Minibinder design against a Kuenenbacteria IS200-like domain

The target is a transposase IS200-like domain-containing protein from Candidatus Kuenenbacteria, and the sequence used may be just one domain of it. The binding site is a largely helical surface bordered by loops.

Target sequence: MTRFFKEFTYYFITSPTLRHQKLFDTDFKKDIILNRIIDGSKKFGLKDLYFGINSHHYHLLAYFGKFTTVPKLLNYVNGGSSFELNNLDNARGRMVWDEYHLYLIEDDNALYQIKGYIIGNPYKHGEVETIKKLKDYKYSSFSNVVRQAGESQAEDMVLSCINLNLADFKKGLKLLYN

Starting 69-residue minibinder: MDLKGMSLDEILEYFSKNHGKDMSKDDLFDKLEKSESFEDFVDYLFEVGKNVGFTEEEVEYFIMKLLGI

In silico complex, binder last:
């Protein structure tokens, strides 16, 4: 099992809420996830972080030094956010997250496409009304891409990747855990 | 031991056997509720796991199974 996992490479994580419940349906609640993603990224030494946070799931892509960091990050983000949300909602023992999906990124084309998919995902799921409004949606890395490449390039990246189906990737994206 | 291949119930039964007392999901969630932070709860689970010979990686996966992630 551990022999499939690579060091010093990109991993892509999808974390759905249990039964796709819209548990993170306010900015205050989405902040719980965002803060743990940002803090966890620093804590565990992740590089080149991309994220997209919705009311009922999040996507995360980053460069990891060690594969053993993946469960640590997931416990920090998913475990910690469920603890904080449940305290906020007075919901002792509530299961917040469903099982995560983990993918290995194997080529640069897949890396580009997954980045675009992630940053545009909140628009795809209706959390944001237009692609242009992603710039003001702090729960997407879209604004980081705007800063690095300009607004037109970030919008084009979203448009080119928004209709991707993860199951359609035959190359460059390897499912390791479902 | 391989926690990744064990169900949550199998892991809990193993803990109960090796600690001489039943450790239920309710007991663990009671401990979690009384914890000041998630990180304090995690520290507790690392101590429990160490006492039964779990590696840090195995404890990480136990936490994931307990929380359903």
């Amino acid at each position: 099992m551990t022999r499939f996992f690579k060091e010093f490479t990109y991993y892509f994580i999808t974390s759905p809420t249990l039964r796709h419940q819209k548990l993170f349906d306010t900015d205050f609640k989405k902040d719980i996830i965002l803060n743990r993603i940002i803090d966890g990224s620093k804590k565990f030494g992740l590089k080149d972080l991309y994220f997209g946070i919705n009311s009922h799931h999040y996507h995360l892509l980053a460069y990891f030094g060690k594969f053993t960091t993946v469960p640590k990050l997931l416990n920090y983000v998913n475990g910690g956010s469920s603890f904080e949300l449940n305290n906020l909602d007075n919901a002792r023992g509530r299961m917040v997250w469903d099982e995560y999906h983990l993918y290995l990124i194997e080529d640069d084309n897949a890396l580009y496409q997954i980045k675009g998919y992630i940053i545009g995902n909140p628009y795809k799921h209706g959390e944001v009304e237009t692609i242009k409004k992603l710039k003001d949606y702090k729960y997407s890395s879209f604004s980081n891409v705007v800063r690095q490449a300009g607004e037109s390039q970030a919008e084009d990246m979203v448009l080119s990747c928004i209709n991707l189906n993860l199951a359609d990737f035959k190359k460059g994206l390897k499912l390791l855990y479902n | 031991m391989d926690l990744k291949g064990m169900s949550l119930d199998e892991i809990l039964e193993y803990f109960s056997k090796n600690h001489g007392k039943d450790m239920s999901k309710d007991d663990l969630f009671d401990k979690l509720e009384k914890s000041e932070s998630f990180e304090d709860f995690v520290d507790y689970l690392f101590e429990v796991g160490k006492n039964v010979g779990f590696t840090e990686e195995e404890v990480e996966y136990f936490i994931m199974k307990l929380l359903g992630i």

All structures and outcomes here are computed, so each change in binding is a prediction and not a measurement.

At the start, the binder's helix 2 (F29, D30, L32, E33) meets target F83 and the loop carrying R92, G93 and M95. Its helix 3 (F38, E39) faces target R36, G79, G80 and F83, while helix 4 (E60, Y61, I63, M64) lies along target P71, K72, L74, N75 and Y100. Replacements always refer to the binder, and each candidate is made from and compared with the best design so far.

The first candidate, L32I with L66N, is predicted to diminish binding. In helix 2, I32 rests on target F83 as the leucine did. In helix 4, L66 grazed target M95, whereas polar N66 has no lasting partner. Binder F29 also leaves M95, and binder E60 trades its packing on target K72 and a hydrogen bond to N75 for a salt bridge with K72. Either replacement could be responsible.

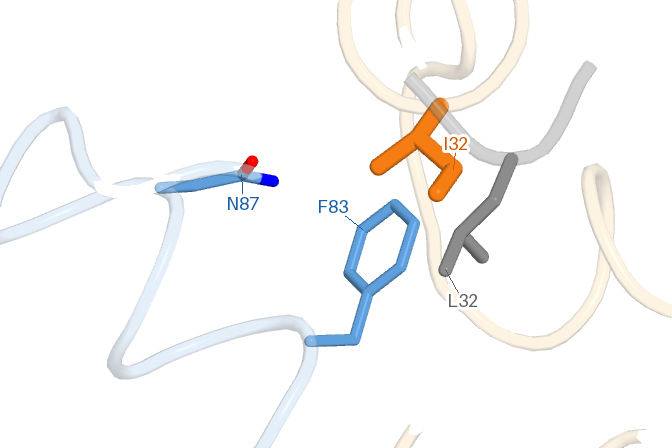
L32I near target F83 and N87, with the old side chain gray, the new one orange and target residues blue. Each close-up shows one of several predicted models, with close polar atoms joined by dashes; some don't hold up in repeat predictions, and the text doesn't count them.

F38A with Y61L is predicted to be strongly deleterious, and the binder can no longer be placed reliably. F38 covered target G79, G80 and F83, and Y61 lay against P71. Glycines leave a helix surface open to a broad ring, which alanine cannot imitate. Both aromatic rings go at once, however, so their separate costs are unknown.

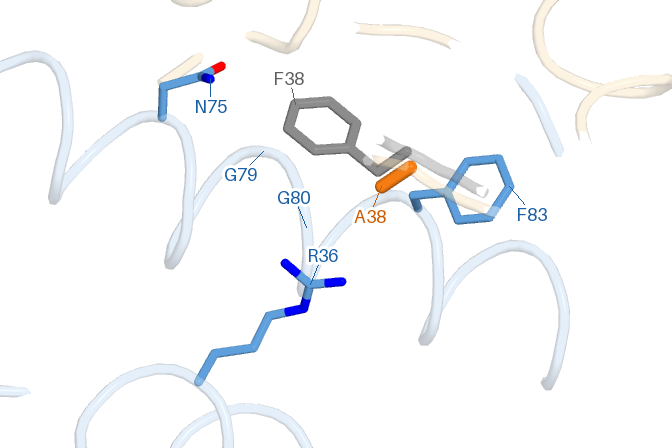
F38A with target R36, N75, G79, G80 and F83.

With F38R and L67E, the modelled interface deteriorates sharply. No credible arrangement of the complex emerges. Helix 4 residue L67 lightly touched target G79, M95 and W97, so both replacements put charges on a mostly nonpolar surface, where shedding water is probably costly.

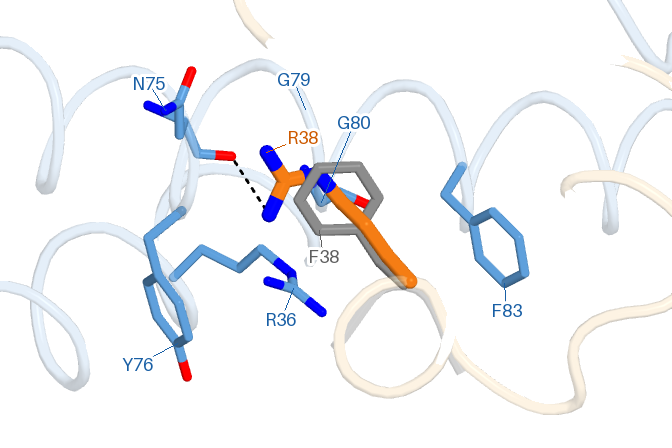
F38R with target R36, N75, Y76, G79, G80 and F83.

E57K alone is far inferior by the score. The helix 4 glutamate only brushed target T2 and T68, yet with lysine the binder's position becomes uncertain. Reversing the charge may be unfavorable here, but such faint contacts do not explain so large an effect.

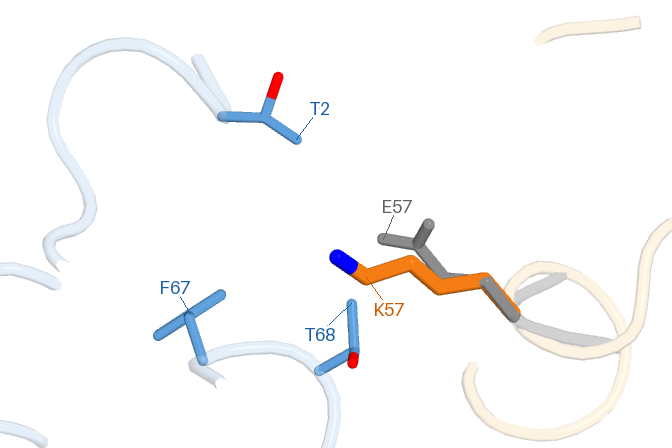
E57K, overlaid on the earlier design's pose, with target T2, F67 and T68.

Combining M64E with L67E is predicted to diminish binding greatly. M64 nestled among target P71, L74 and Y100, a hydrophobic recess suited to a flexible, nonpolar chain. The two new carboxylates on helix 4 would probably be partly buried, and the model finds no dependable way to dock the binder.

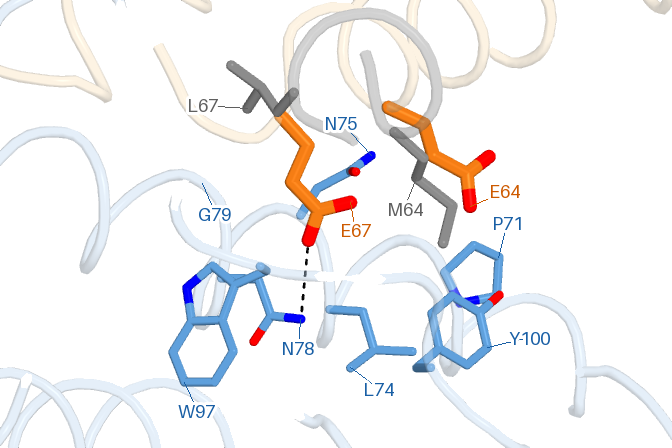
M64E and L67E with target P71, L74, N75, N78, G79, W97 and Y100.

F29L with E33D is predicted to be beneficial. F29 lay on target G93 and M95, while L29 makes no persistent contact. The shorter D33 stays against target R92 but lacks the salt bridge that E33 formed. These losses do not account for the gain, which cannot be assigned to either helix 2 replacement alone. The candidate becomes the best design so far, and both replacements are carried forward.

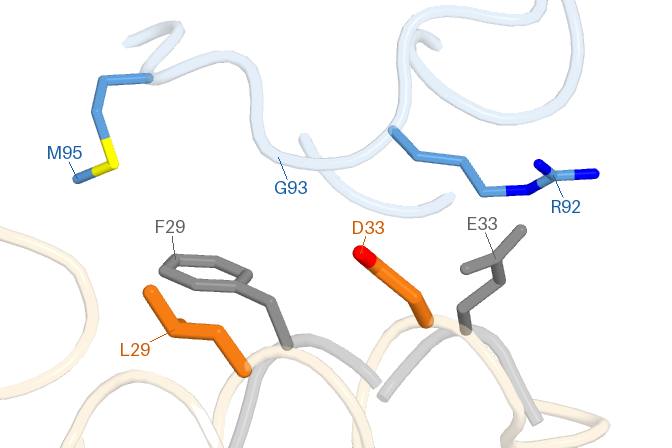
F29L and E33D with target R92, G93 and M95.

The next candidate, E39Y with M64I, is far inferior by the score. It yields no trustworthy model of the complex. Tyrosine cannot reproduce the salt bridge from E39 to target R36. Isoleucine keeps position 64 nonpolar, but it is shorter than methionine and branches near the backbone, so it may fit poorly among target P71, L74 and Y100.

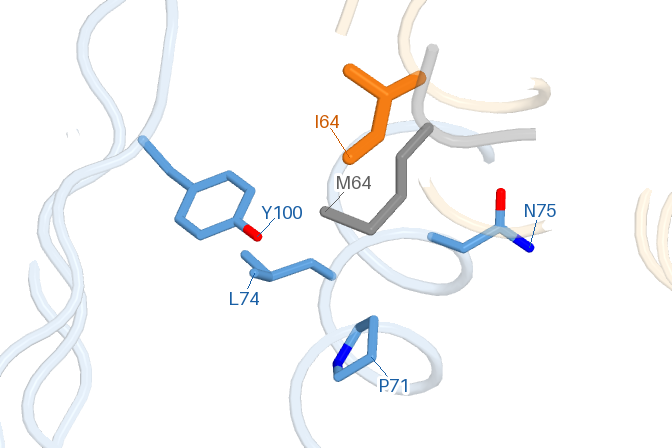
M64I with target P71, L74, N75 and Y100.

E39W by itself is predicted to be strongly deleterious. A bulky, neutral ring replaces the acid that paired with target R36, and the binder has no well-defined placement. Both candidates with an aromatic residue here fare badly, which suggests that the position needs the charge pair, has little room for a ring, or both.

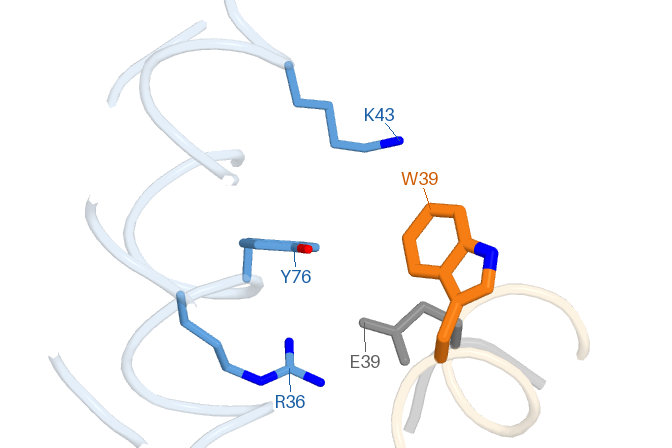
E39W, overlaid on the earlier design's pose, with target R36, K43 and Y76.

When G68V and I69K alter the C-terminal loop, the modelled interface deteriorates severely. G68 skimmed target M95, W97, D98 and E99, and I69 leaned on N78. Valine restricts the backbone and lysine replaces a nonpolar side chain with a charged one. Either might explain why no convincing complex is found.

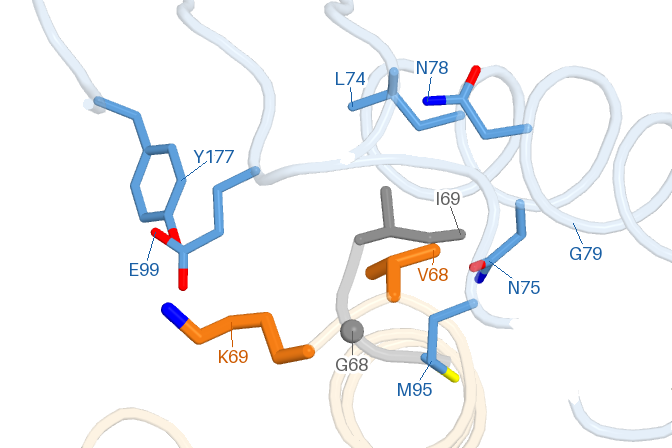
G68V and I69K, overlaid on the earlier design's pose, with target L74, N75, N78, G79, M95, E99 and Y177.

E57L is predicted to boost binding. Where glutamate hardly reached target T68, leucine packs against it, and binder L29 now settles on target M95 as well. Threonine's methyl group offers a small nonpolar surface, which plausibly suits leucine better than either glutamate or the lysine tried earlier. E57L joins F29L and E33D in the best design so far.

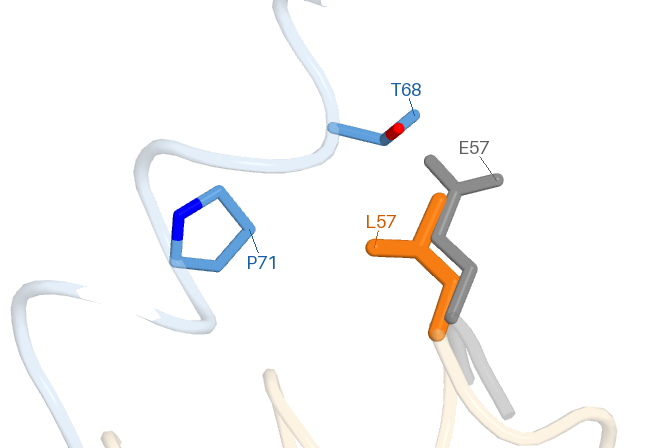
E57L with target T68 and P71.

K4L, in the N-terminal loop, is predicted to be neutral. K4 touched target R3 and N178, with its positive charge close to that of R3, whereas L4 lies on T2. Relief from repulsion may offset the lost packing, or this edge may simply contribute little. K4 is kept.

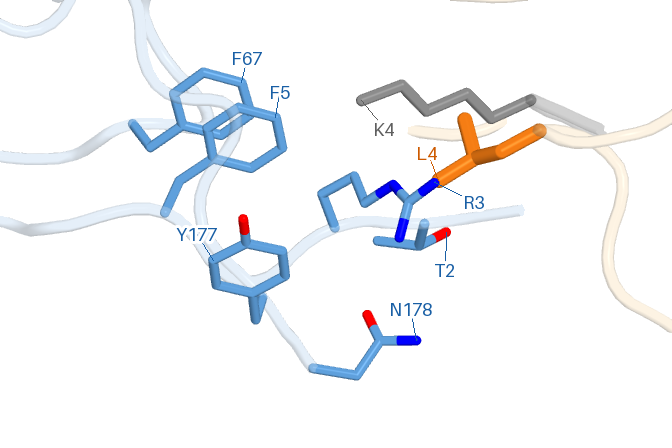
K4L with target T2, R3, F5, F67, Y177 and N178.

E36K leaves the score essentially unchanged and is not adopted. In the loop between helices 2 and 3, either side chain makes only glancing contact with target F83. The position probably faces mostly solvent, which would explain why it tolerates a charge reversal.

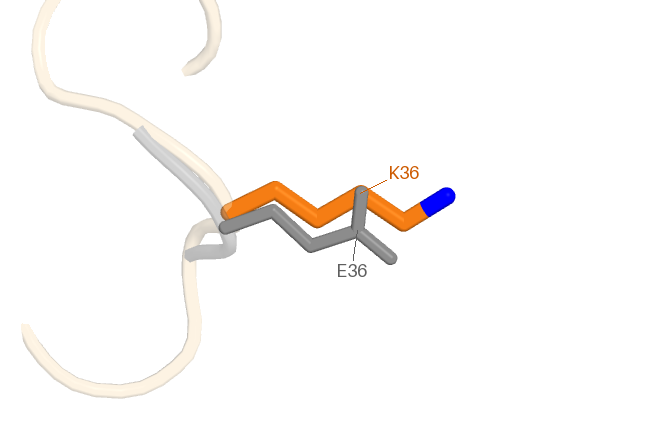
E36K, with no target residue near enough to be drawn.

S37W with E60D is inferior by the score. Despite its size, loop residue W37 only grazes target F83, as serine did. D60 still packs on target K72 and keeps the backbone hydrogen bond to N75, but loses the other hydrogen bond to that residue, perhaps for lack of reach. Binder L29 also leaves target M95. New salt bridges to K72 from binder D60 and E56 apparently do not compensate, though the effects of the two replacements cannot be separated.

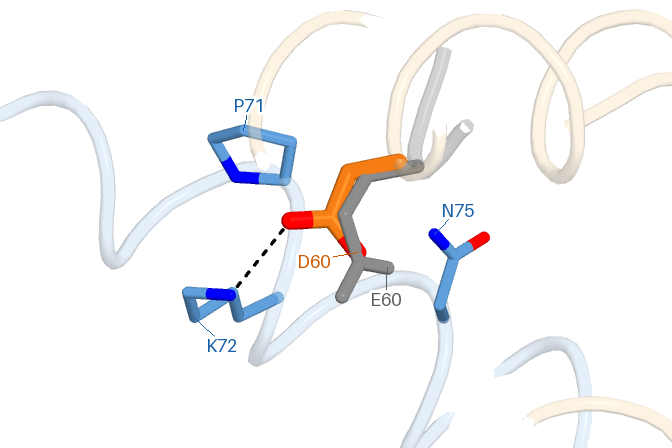
E60D with target P71, K72 and N75.

Restoring phenylalanine with L29F, together with S37N, is predicted to be neutral. F29 touches target M95 more lightly than leucine did, N37 remains at the fringe of F83, and binder F38 loses a contact it had with target N75. This suggests that leucine has little advantage over phenylalanine at position 29, although S37N could mask a difference. The best design so far is unchanged.

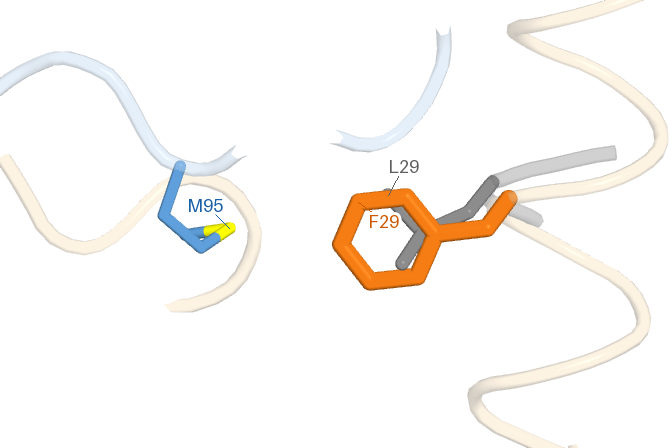
L29F with target M95.

L29V with G68H is predicted to be deleterious. The shorter V29 loses leucine's hold on target M95. H68 packs on M95 instead, giving up glycine's light contacts with target W97, D98 and E99. The cost could come from reduced reach at position 29, from a less flexible loop, or from both.

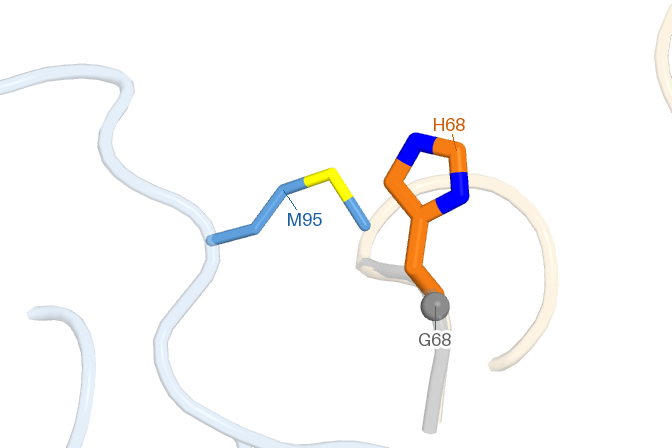
G68H with target M95.

The pair F38V and I63Q is predicted to diminish binding sharply, leaving the binder's placement unresolved. In the best design so far, F38 spans target N75, G79, G80 and F83, and I63 also rests on N75. Valine is hydrophobic but probably too small to cover that stretch, while glutamine makes a nonpolar contact position polar.

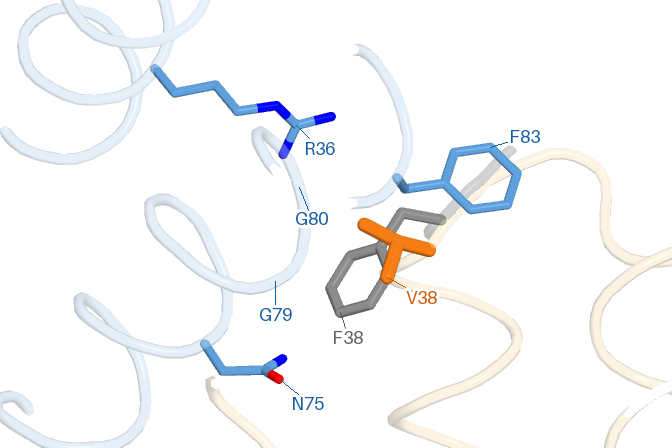
F38V with target R36, N75, G79, G80 and F83.

With G68Y alone, the modelled interface deteriorates. The tyrosine ring gains packing on target W97, but binder L29 loses M95. Valine, histidine and tyrosine at position 68 all appear in inferior candidates, and this one isolates the position. The loop may need glycine's small size or backbone freedom more than an extra contact.

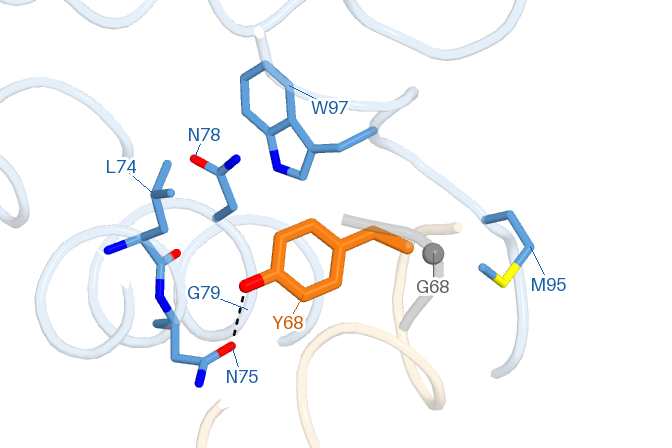
G68Y with target L74, N75, N78, G79, M95 and W97.

E60N with Y61V is far inferior by the score. N60 retains the hydrogen bonds to target N75 and the packing on K72, and adds contact with P71. V61, however, loses the tyrosine's seat on P71, and binder L29 parts from target M95. Binder E56 gains packing and a salt bridge with target K72, and binder K4 reaches M1. Aromatic rings stack well on proline, so losing Y61 is a plausible cause, although E60N also removes a charge beside K72.

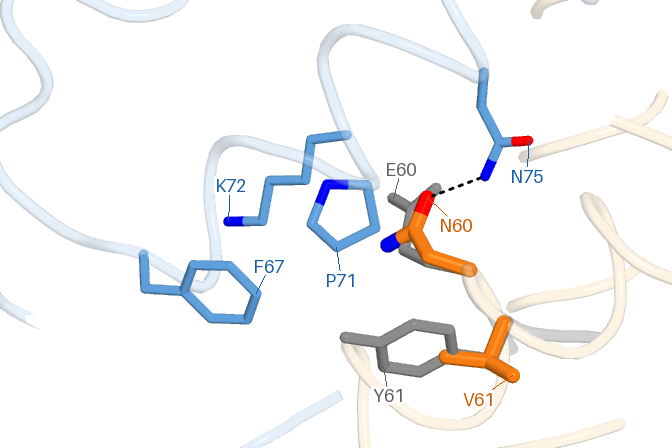
E60N and Y61V with target F67, P71, K72 and N75.

The best design overall carries F29L, E33D and E57L and is far superior to the start by the score. Its interface is predicted with confidence, and in it binder D33 both packs on target R92 and hydrogen-bonds to the backbone of G93.

Final sequence: MDLKGMSLDEILEYFSKNHGKDMSKDDLLDKLDKSESFEDFVDYLFEVGKNVGFTELEVEYFIMKLLGI

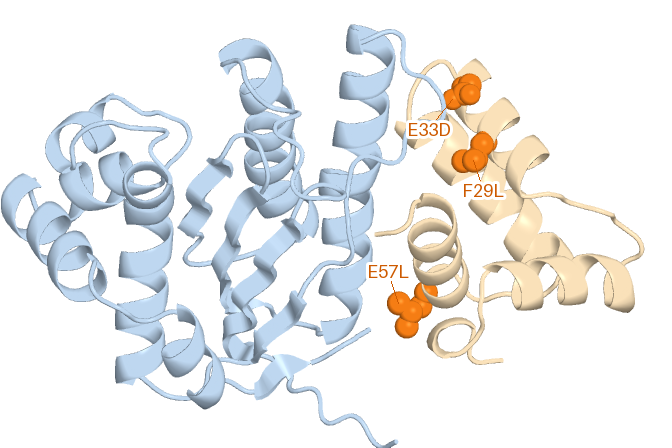
The final complex, with the target pale blue, the binder pale orange and side chains that differ from the start as orange spheres.

For this target, the predictions favor a nonpolar center edged by polar contacts. That means a broad ring at binder position 38 over target G79, G80 and F83, an aromatic at 61 on P71, and a flexible hydrophobic chain at 64 among P71, L74 and Y100. Binder L32, I63 and I69 add packing on target F83, N75 and N78. Around these, the predictions favor glutamate at 60 beside target K72 and N75, aspartate at 33 beside R92, and leucine or phenylalanine at 29 near M95. These preferences rest on paired replacements and are tentative.

Single replacements give firmer support for glutamate at binder position 39 opposite target R36, leucine at 57 on T68, and glycine at 68. Binder positions 4 and 36 appear tolerant. The predictions argue against lysine at 57, bulk at 39 or 68, smaller side chains at 38 or 61, and charges at 38, 64, 67 or 69.